# A minibinder against a DUF4440 domain

The starting design is a 68-residue minibinder that meets its target, a DUF4440 domain-containing protein from a Candidatus Melainabacteria bacterium, with a helix, a strand and a C-terminal tail.

Target sequence: MDTTTVQYEIQVLEDKLVEAELRPDPNFFQTYLDDNAIMVNEGNAAMMKDKVVAAHQPGAGPKFTRVEMFDMQIIDHGTAAVVVCNGEYEMPGKTHKLKFTRTWVKKPEGWRIVSGTVA

Starting binder: MREEAKEELREEAEEIKENFDNPDLEQKYYENEDFASYVFINKNGDAPSMVVVYDYGGGFRYRLFFPF

In silico complex, binder last:
């Protein structure tokens, strides 16, 4: 049972995403979010790409000492991939536990995230 | 006591504000009979970044708005 090429490619991008959450790095999200990407936070109204990029500017959010994703499943659908994982975001004296889904689609310019949920 | 809870919340909110280290960070305070809260917003037009709530029946709760 082999890891597919899609699974390897998406794992590389998911590792970069973790760093982009931690730094933070708005350029990752500017590059890898599709222009029409949509994120749903706990079933609330969607957050669009411009707000996600803005929220990852230095100082726009709290500073984390650790960001990890774990229990990750990457489901290969050929020109799409679905990721499900758990995450931990640590601040001094506080740890936030989150659950994610992300959907990647392969576009002519490369893989792009088109949707996600967090809870 | 609600006054003690609000003092704990204020102290927690100050620690969070110091962590952001952002002169453009805005705090908005809300309270009702069940809870008190602070919302943290980058006043340069960003969406809320974080909420901290002291629920009088349940203690601290936090919500992060930006992880993707």
């Amino acid at each position: 049972m082999d890891t597919t090429t899609v699974q390897y490619e998406i794992q590389v991008l998911e590792d970069k995403l973790v760093e982009a959450e931690l730094r933070p790095d708005p350029n990752f999200f500017q590059t890898y979010l599709d222009d029409n990407a949509i994120m749903v936070n706990e079933g609330n109204a969607a957050m669009m790409k411009d707000k996600v990029v803005a929220a990852h500017q230095p100082g726009a959010g709290p500073k984390f000492t650790r960001v990890e994703m774990f229990d990750m499943q990457i489901i290969d659908h050929g020109t799409a991939a679905v990721v499900v994982c758990n995450g931990e975001y640590e601040m001094p004296g506080k740890t936030h536990k989150l659950k994610f889904t992300r959907t990647w689609v392969k576009k002519p310019e490369g893989w792009r995230i088109v949707s996600g949920t967090v809870a | 006591m609600r006054e003690e809870a609000k003092e704990e919340l204020r102290e927690e909110a100050e620690e969070i504000k110091e962590n952001f280290d952002n002169p453009d960070l805005e705090q908005k305070y809300y309270e009702n009979e069940d809870f008190a809260s602070y919302v943290f917003i980058n006043k340069n037009g960003d969406a809320p970044s974080m909420v901290v709530v002291y629920d009088y029946g349940g203690g601290f709760r936090y919500r992060l708005f930006f992880p993707f």

All structures and effects on binding here are a prediction model's estimates, not measurements.

The end of the binder's first helix lies against the target's G59–K63 loop. Its fourth strand makes a backbone hydrogen bond to target N41, and its tail, ending in F66, P67 and F68, rests among mostly nonpolar target side chains. Each design is compared with the parent sequence, meaning the best one so far. Replacements always refer to the binder.

## The fourth strand and first helix

The first design combines E15→V and R63→G. Binder E15 only grazes target K94, while R63 forms a salt bridge with target E42. Predicted affinity worsens, and the model finds no reliable pose. Glycine gives up the charge pair and tends to loosen a strand, although the valine may share the blame.

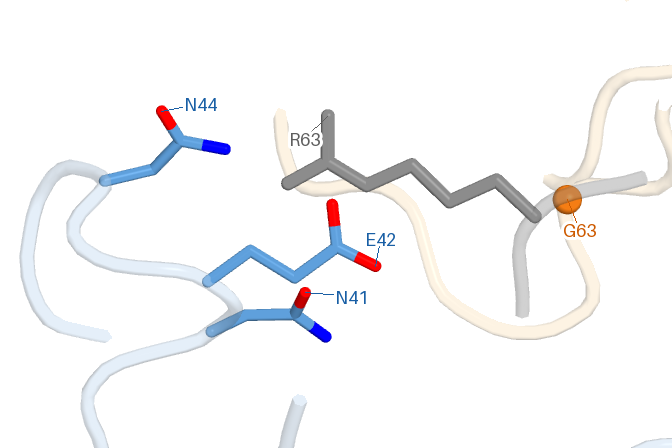
R63→G overlaid on the parent's pose near target N41, E42 and N44, with the old side chain gray, the new one orange and target residues blue. Here and below, any dashes link polar atoms that lie close in one sampled model; the text counts only contacts that most of the models share.

Next comes L64→I. The leucine packs against target F64 and H96, and its backbone bonds to target N41. The binder bearing isoleucine is predicted to stick less well than the parent sequence, and its placement is uncertain. The two residues are equally large, so shape probably matters: isoleucine branches closer to the backbone.

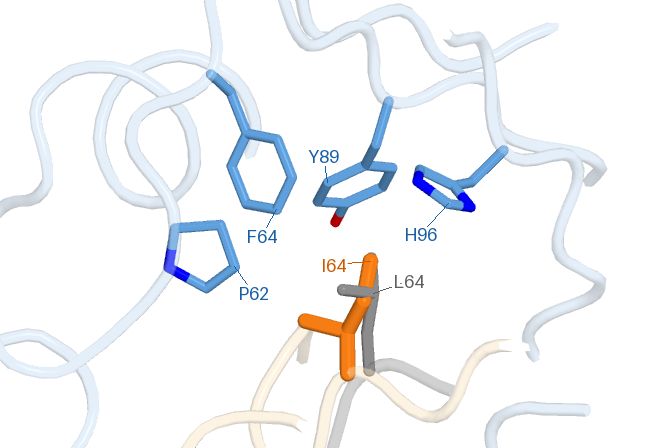
L64→I with target P62, F64, Y89 and H96.

F20→P and A47→N are made together. Binder F20 lies on target G61 and P62, while A47 has no steady partner. The expected consequence is greatly weakened binding, with no dependable pose. Proline removes the aromatic surface and can distort a helix, making it the likelier cause, but the replacements are not tested apart.

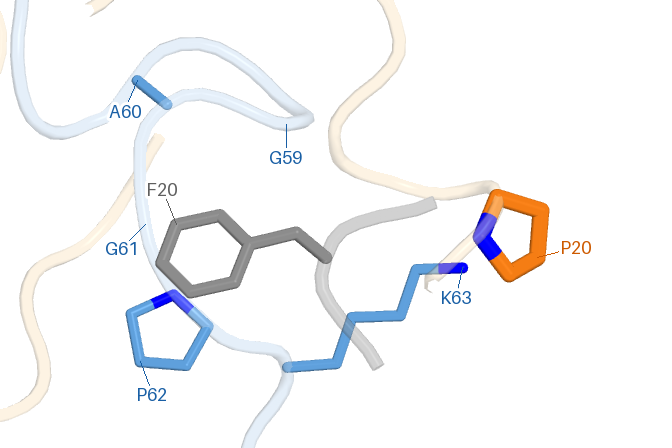
F20→P overlaid on the parent's pose beside target G59 through K63.

R63→Q changes only the arginine that pairs with target E42. Relative to the parent sequence, this makes a poorer predicted binder, which the model cannot place with confidence. Glutamine is polar but shorter and neutral, suggesting that arginine's charge or reach is useful beside this glutamate.

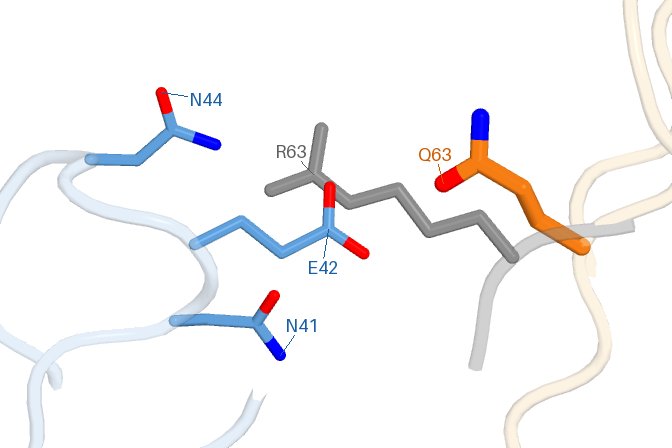
R63→Q overlaid on the parent's pose near target N41, E42 and N44.

## The C-terminal tail

Another design pairs N19→A with F66→R. Binder N19 hydrogen-bonds to the backbone of target K63 and touches K63 and M91, while F66 packs on target G61, P62 and F64. Predicted binding is judged about equivalent, and the parent sequence stays. A19 bonds to target K63 backbone to backbone. R66 bonds to the backbone of target E21 and lies along P24, A55, H56 and F64. These contacts may make up for the lost ones.

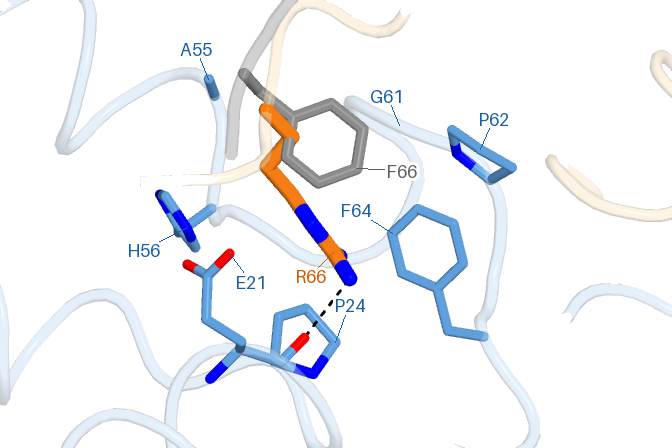
F66→R with target E21, P24, A55, H56, G61, P62 and F64.

F66→K replaces the same ring, on target G61, P62 and F64, this time alone. Modelled affinity falls, and no trustworthy pose emerges. Lysine lacks the flat group that phenylalanine and arginine can both lay against a surface. That may explain the difference, though arginine was accompanied by another replacement.

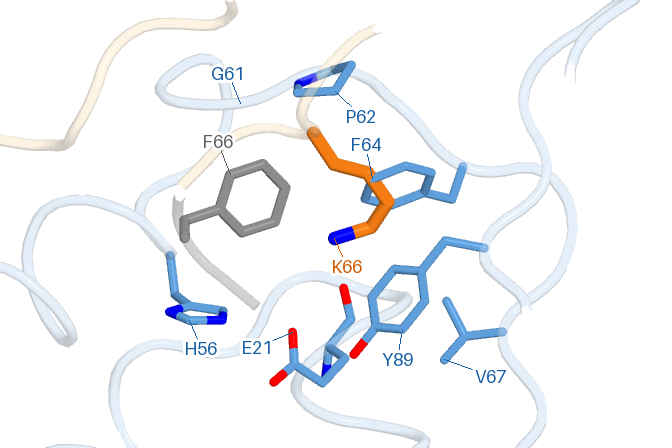
F66→K overlaid on the parent's pose near target E21, H56, G61, P62, F64, V67 and Y89.

P67→L alters a proline that sits against target Y89, L98 and F100. The binder bearing it is expected to stick better, and it becomes the parent sequence. L67 touches target Y89 and F100, and its neighbors shift. Binder F66 leaves target G61 and P62 for K51 and V52, binder M50 reaches target P62, and L64 loses its bond to target N41. Leucine probably suits the aromatic patch while freeing the tail to settle differently.

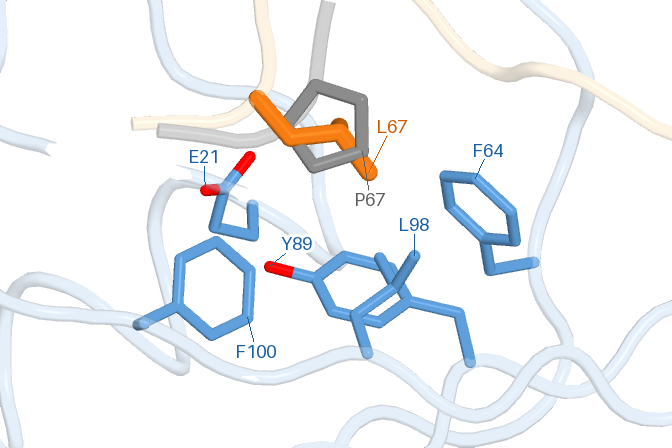
P67→L with target E21, F64, Y89, L98 and F100.

F66→Y and F68→V follow. In this parent, F66 touches target M48, K51, V52 and A55. F68 bonds through its backbone to target E21 and R102, and its ring contacts target F29, L33, M39, V52, I113, S115 and G116. The computed consequence is strengthened binding, so both replacements are carried forward.

Y66 trades target M48 for M47. V68 keeps the backbone bonds and packs on target F29 and M39, while L67 loses touch with target F100. A smaller terminal side chain may seat more easily, but the shrinking set of contacts does not explain the gain, and neither replacement can be credited alone.

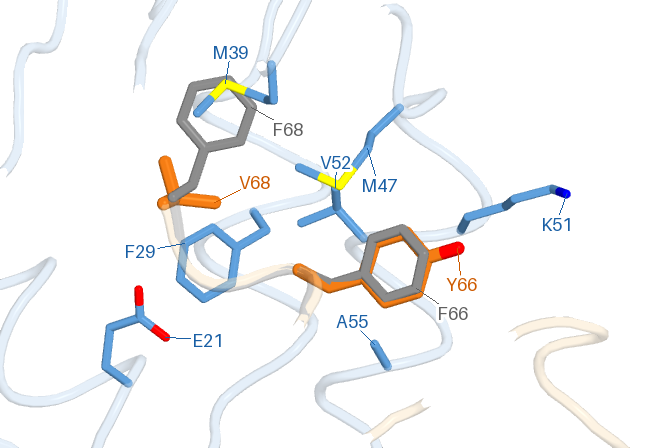
F68→V and F66→Y with target E21, F29, M39, M47, K51, V52 and A55.

## The helix and strands along the target's loops

F20→W and S49→Q both face the target's G59–K63 loop. Binder F20 covers target A60, G61 and P62, and S49 bonds to the A60 backbone. Relative to the parent sequence, the pair yields a poorer predicted binder. W20 keeps the packing and adds hydrogen bonds to the backbone of target G59 and G61, but Q49 merely rests against A60. Binder D21 loses its salt bridge to target K63, N19 shifts its packing from target K63 to P92, and N22 stops packing on target G59. The bulkier residues may disturb more than they add.

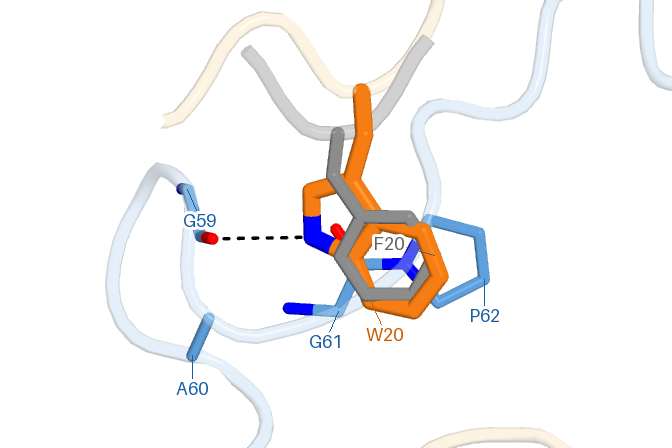
F20→W with target G59, A60, G61 and P62.

E12→K and N19→Q change the helix where E12 forms a salt bridge with target K94 and N19 contacts target K63 and M91. Predicted binding is judged far worse, and the pose is unresolved. Lysine would put like charges together, and the longer glutamine may overshoot the backbone that asparagine bonds to. Either could contribute.

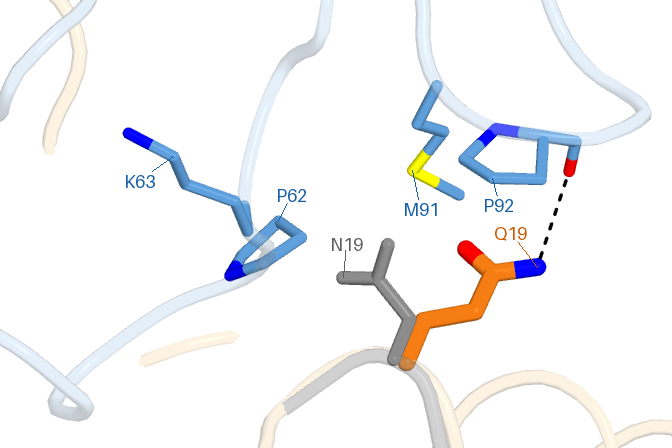
N19→Q with target P62, K63, M91 and P92.

F20→R and L64→E replace the ring on target A60 through P62 and the leucine against target F64 and H96. Predicted affinity drops sharply, with no convincing pose. Both put charge where nonpolar side chains were packed, and the cost of stripping water from those charges is a plausible cause.

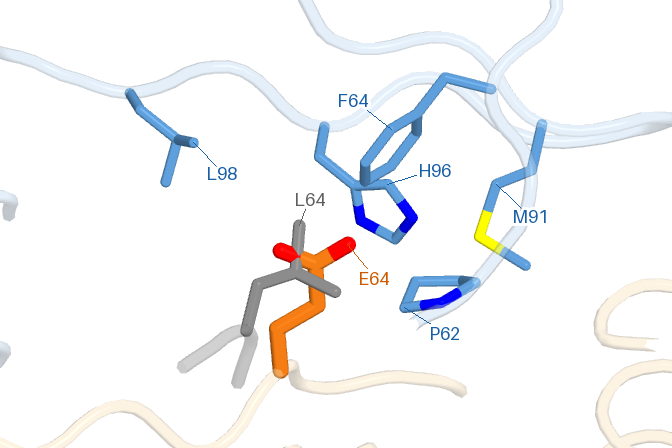
L64→E overlaid on the parent's pose near target P62, F64, M91, H96 and L98.

Y66→H changes the tail residue lying on target M47, K51, V52 and A55. The binder bearing it is modelled to stick less well than the parent sequence. H66 retains only the contact with target A55. Its smaller, more polar ring seems unable to span this surface.

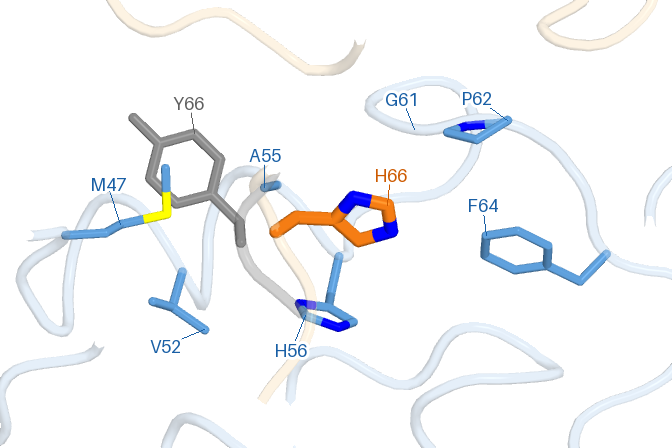
Y66→H with target M47, V52, A55, H56, G61, P62 and F64.

F20→Y and L64→F revisit the residues packed on target A60 through P62 and on target F64 and H96, respectively. The predicted consequence is stronger binding, and this design becomes the parent sequence. Y20 preserves the old contacts. Binder F64 keeps leucine's partners, including a backbone bond to target N41, and also reaches target P62 and L98.

Nearby, binder D46 gains a backbone bond to target K51, Y66 moves from target M47 and K51 toward H56 and P62, and M50 leaves target M91. Fuller packing at position 64 is an attractive explanation, although the tyrosine at 20 may also help.

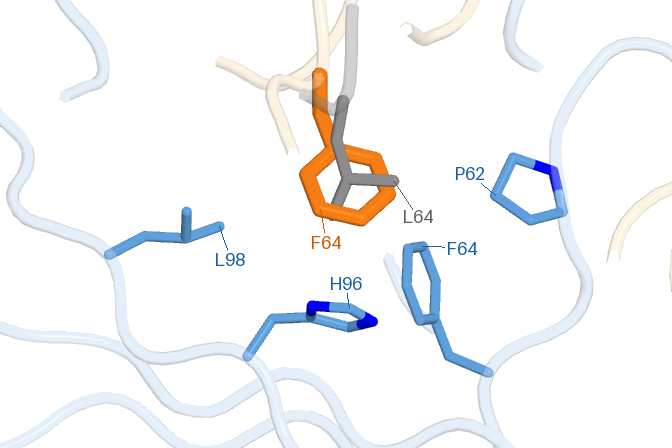
L64→F with target P62, F64, H96 and L98.

D46→Q and F64→T alter the residue whose backbone bonds to target K51 and the ring just introduced. Relative to the parent sequence, they make a much poorer predicted binder, without a settled pose. Threonine is small and, like isoleucine, branches near the backbone, so it probably fills the site badly. The glutamine's share is unknown.

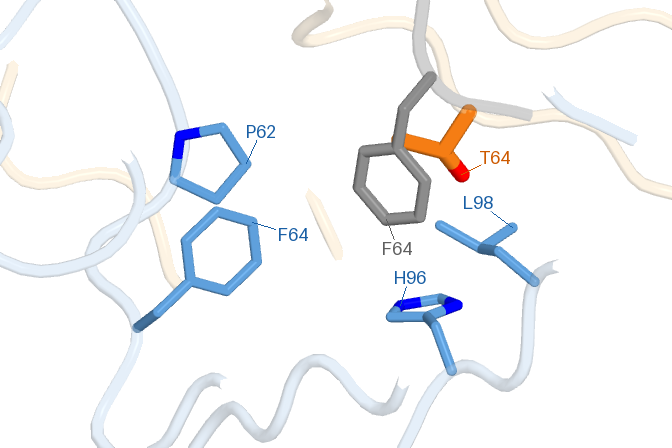
F64→T with target P62, F64, H96 and L98.

E12→A removes the glutamate paired with target K94. Its computed binding is judged worse. A12 has no steady contact, binder D21 loses its salt bridge to target K63, and N19 holds that lysine only backbone to backbone. New packing of binder I16 on target M91 and A47 on target A55 apparently does not compensate. The E12 charge pair may help position the whole helix.

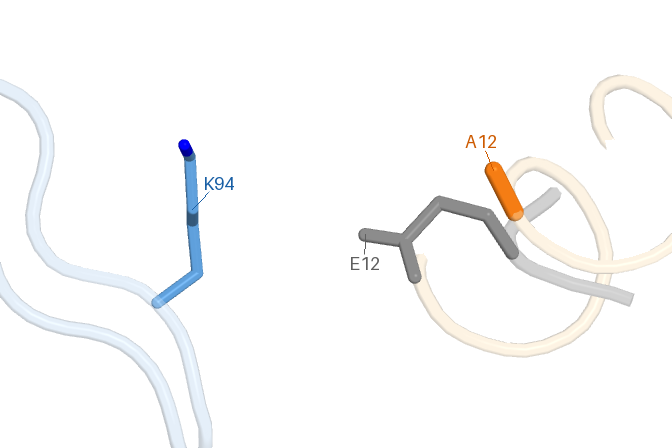
E12→A with target K94.

## The third strand and residue 68

A47→I replaces an alanine that, in this parent, touches target K51. Predicted affinity improves, and the replacement is kept. I47 packs on target K51, A54 and A55, and binder Y66 regains target M47. Isoleucine suits a strand and probably covers the small alanines of the target helix more fully.

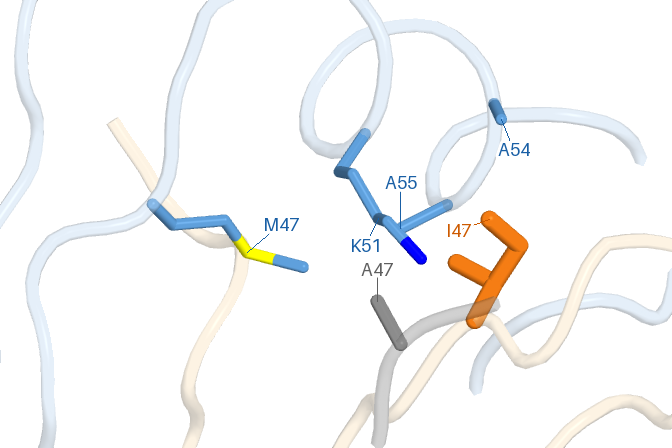
A47→I with target M47, K51, A54 and A55.

V68→N changes the residue that bonds through its backbone to target E21 and R102 and packs on target F29, L33, M39, R102 and I113. The binder bearing it is predicted to stick far less well than the parent sequence. It adopts a different pose, in which N68 has no steady contact. A polar amide seems ill suited to a largely nonpolar pocket that accepts phenylalanine or valine.

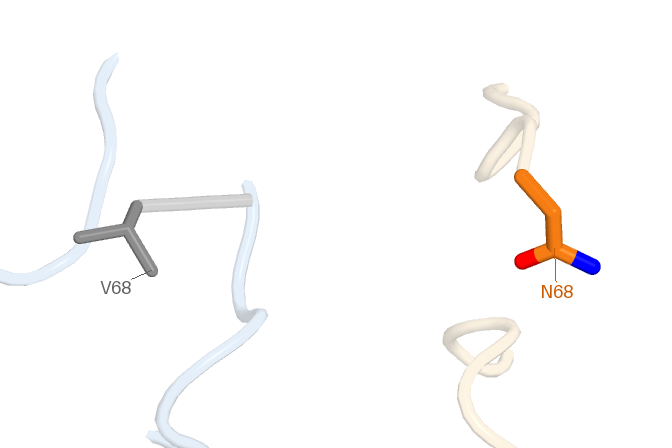
V68→N, with the old binder overlaid on the new pose and no target residue close enough to draw.

## The whole interface

The best design carries F20→Y, A47→I, L64→F, F66→Y, P67→L and F68→V. It is predicted to bind far better than the start, and its interface is modelled with confidence.

Final binder: MREEAKEELREEAEEIKENYDNPDLEQKYYENEDFASYVFINKNGDIPSMVVVYDYGGGFRYRFFYLV

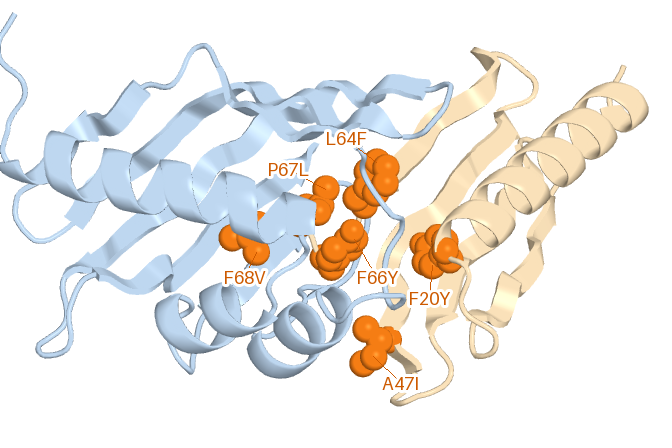
The final complex, with the target pale blue, the binder pale orange and side chains that differ from the start as orange spheres.

The predictions favor a largely hydrophobic end to the binder. Position 64 does best as phenylalanine, against target P62, F64, H96 and L98, and position 66 as a broad ring such as tyrosine. Leucine at 67 meets target Y89 and F100. Position 68 needs a nonpolar side chain, with its backbone bonded to target E21 and R102, and valine is large enough. Elsewhere, the preferred designs have isoleucine at 47 against the target helix and phenylalanine or tyrosine at 20 over target A60 through P62.

Around this packing, the predictions favor keeping binder E12 opposite target K94, R63 beside target E42, and N19 and D21 at target K63. They disfavor isoleucine at 64, lysine or histidine at 66, and asparagine at 68. Proline, arginine or tryptophan at 20 and glutamate or threonine at 64 also look unwise, though each appears only alongside another replacement.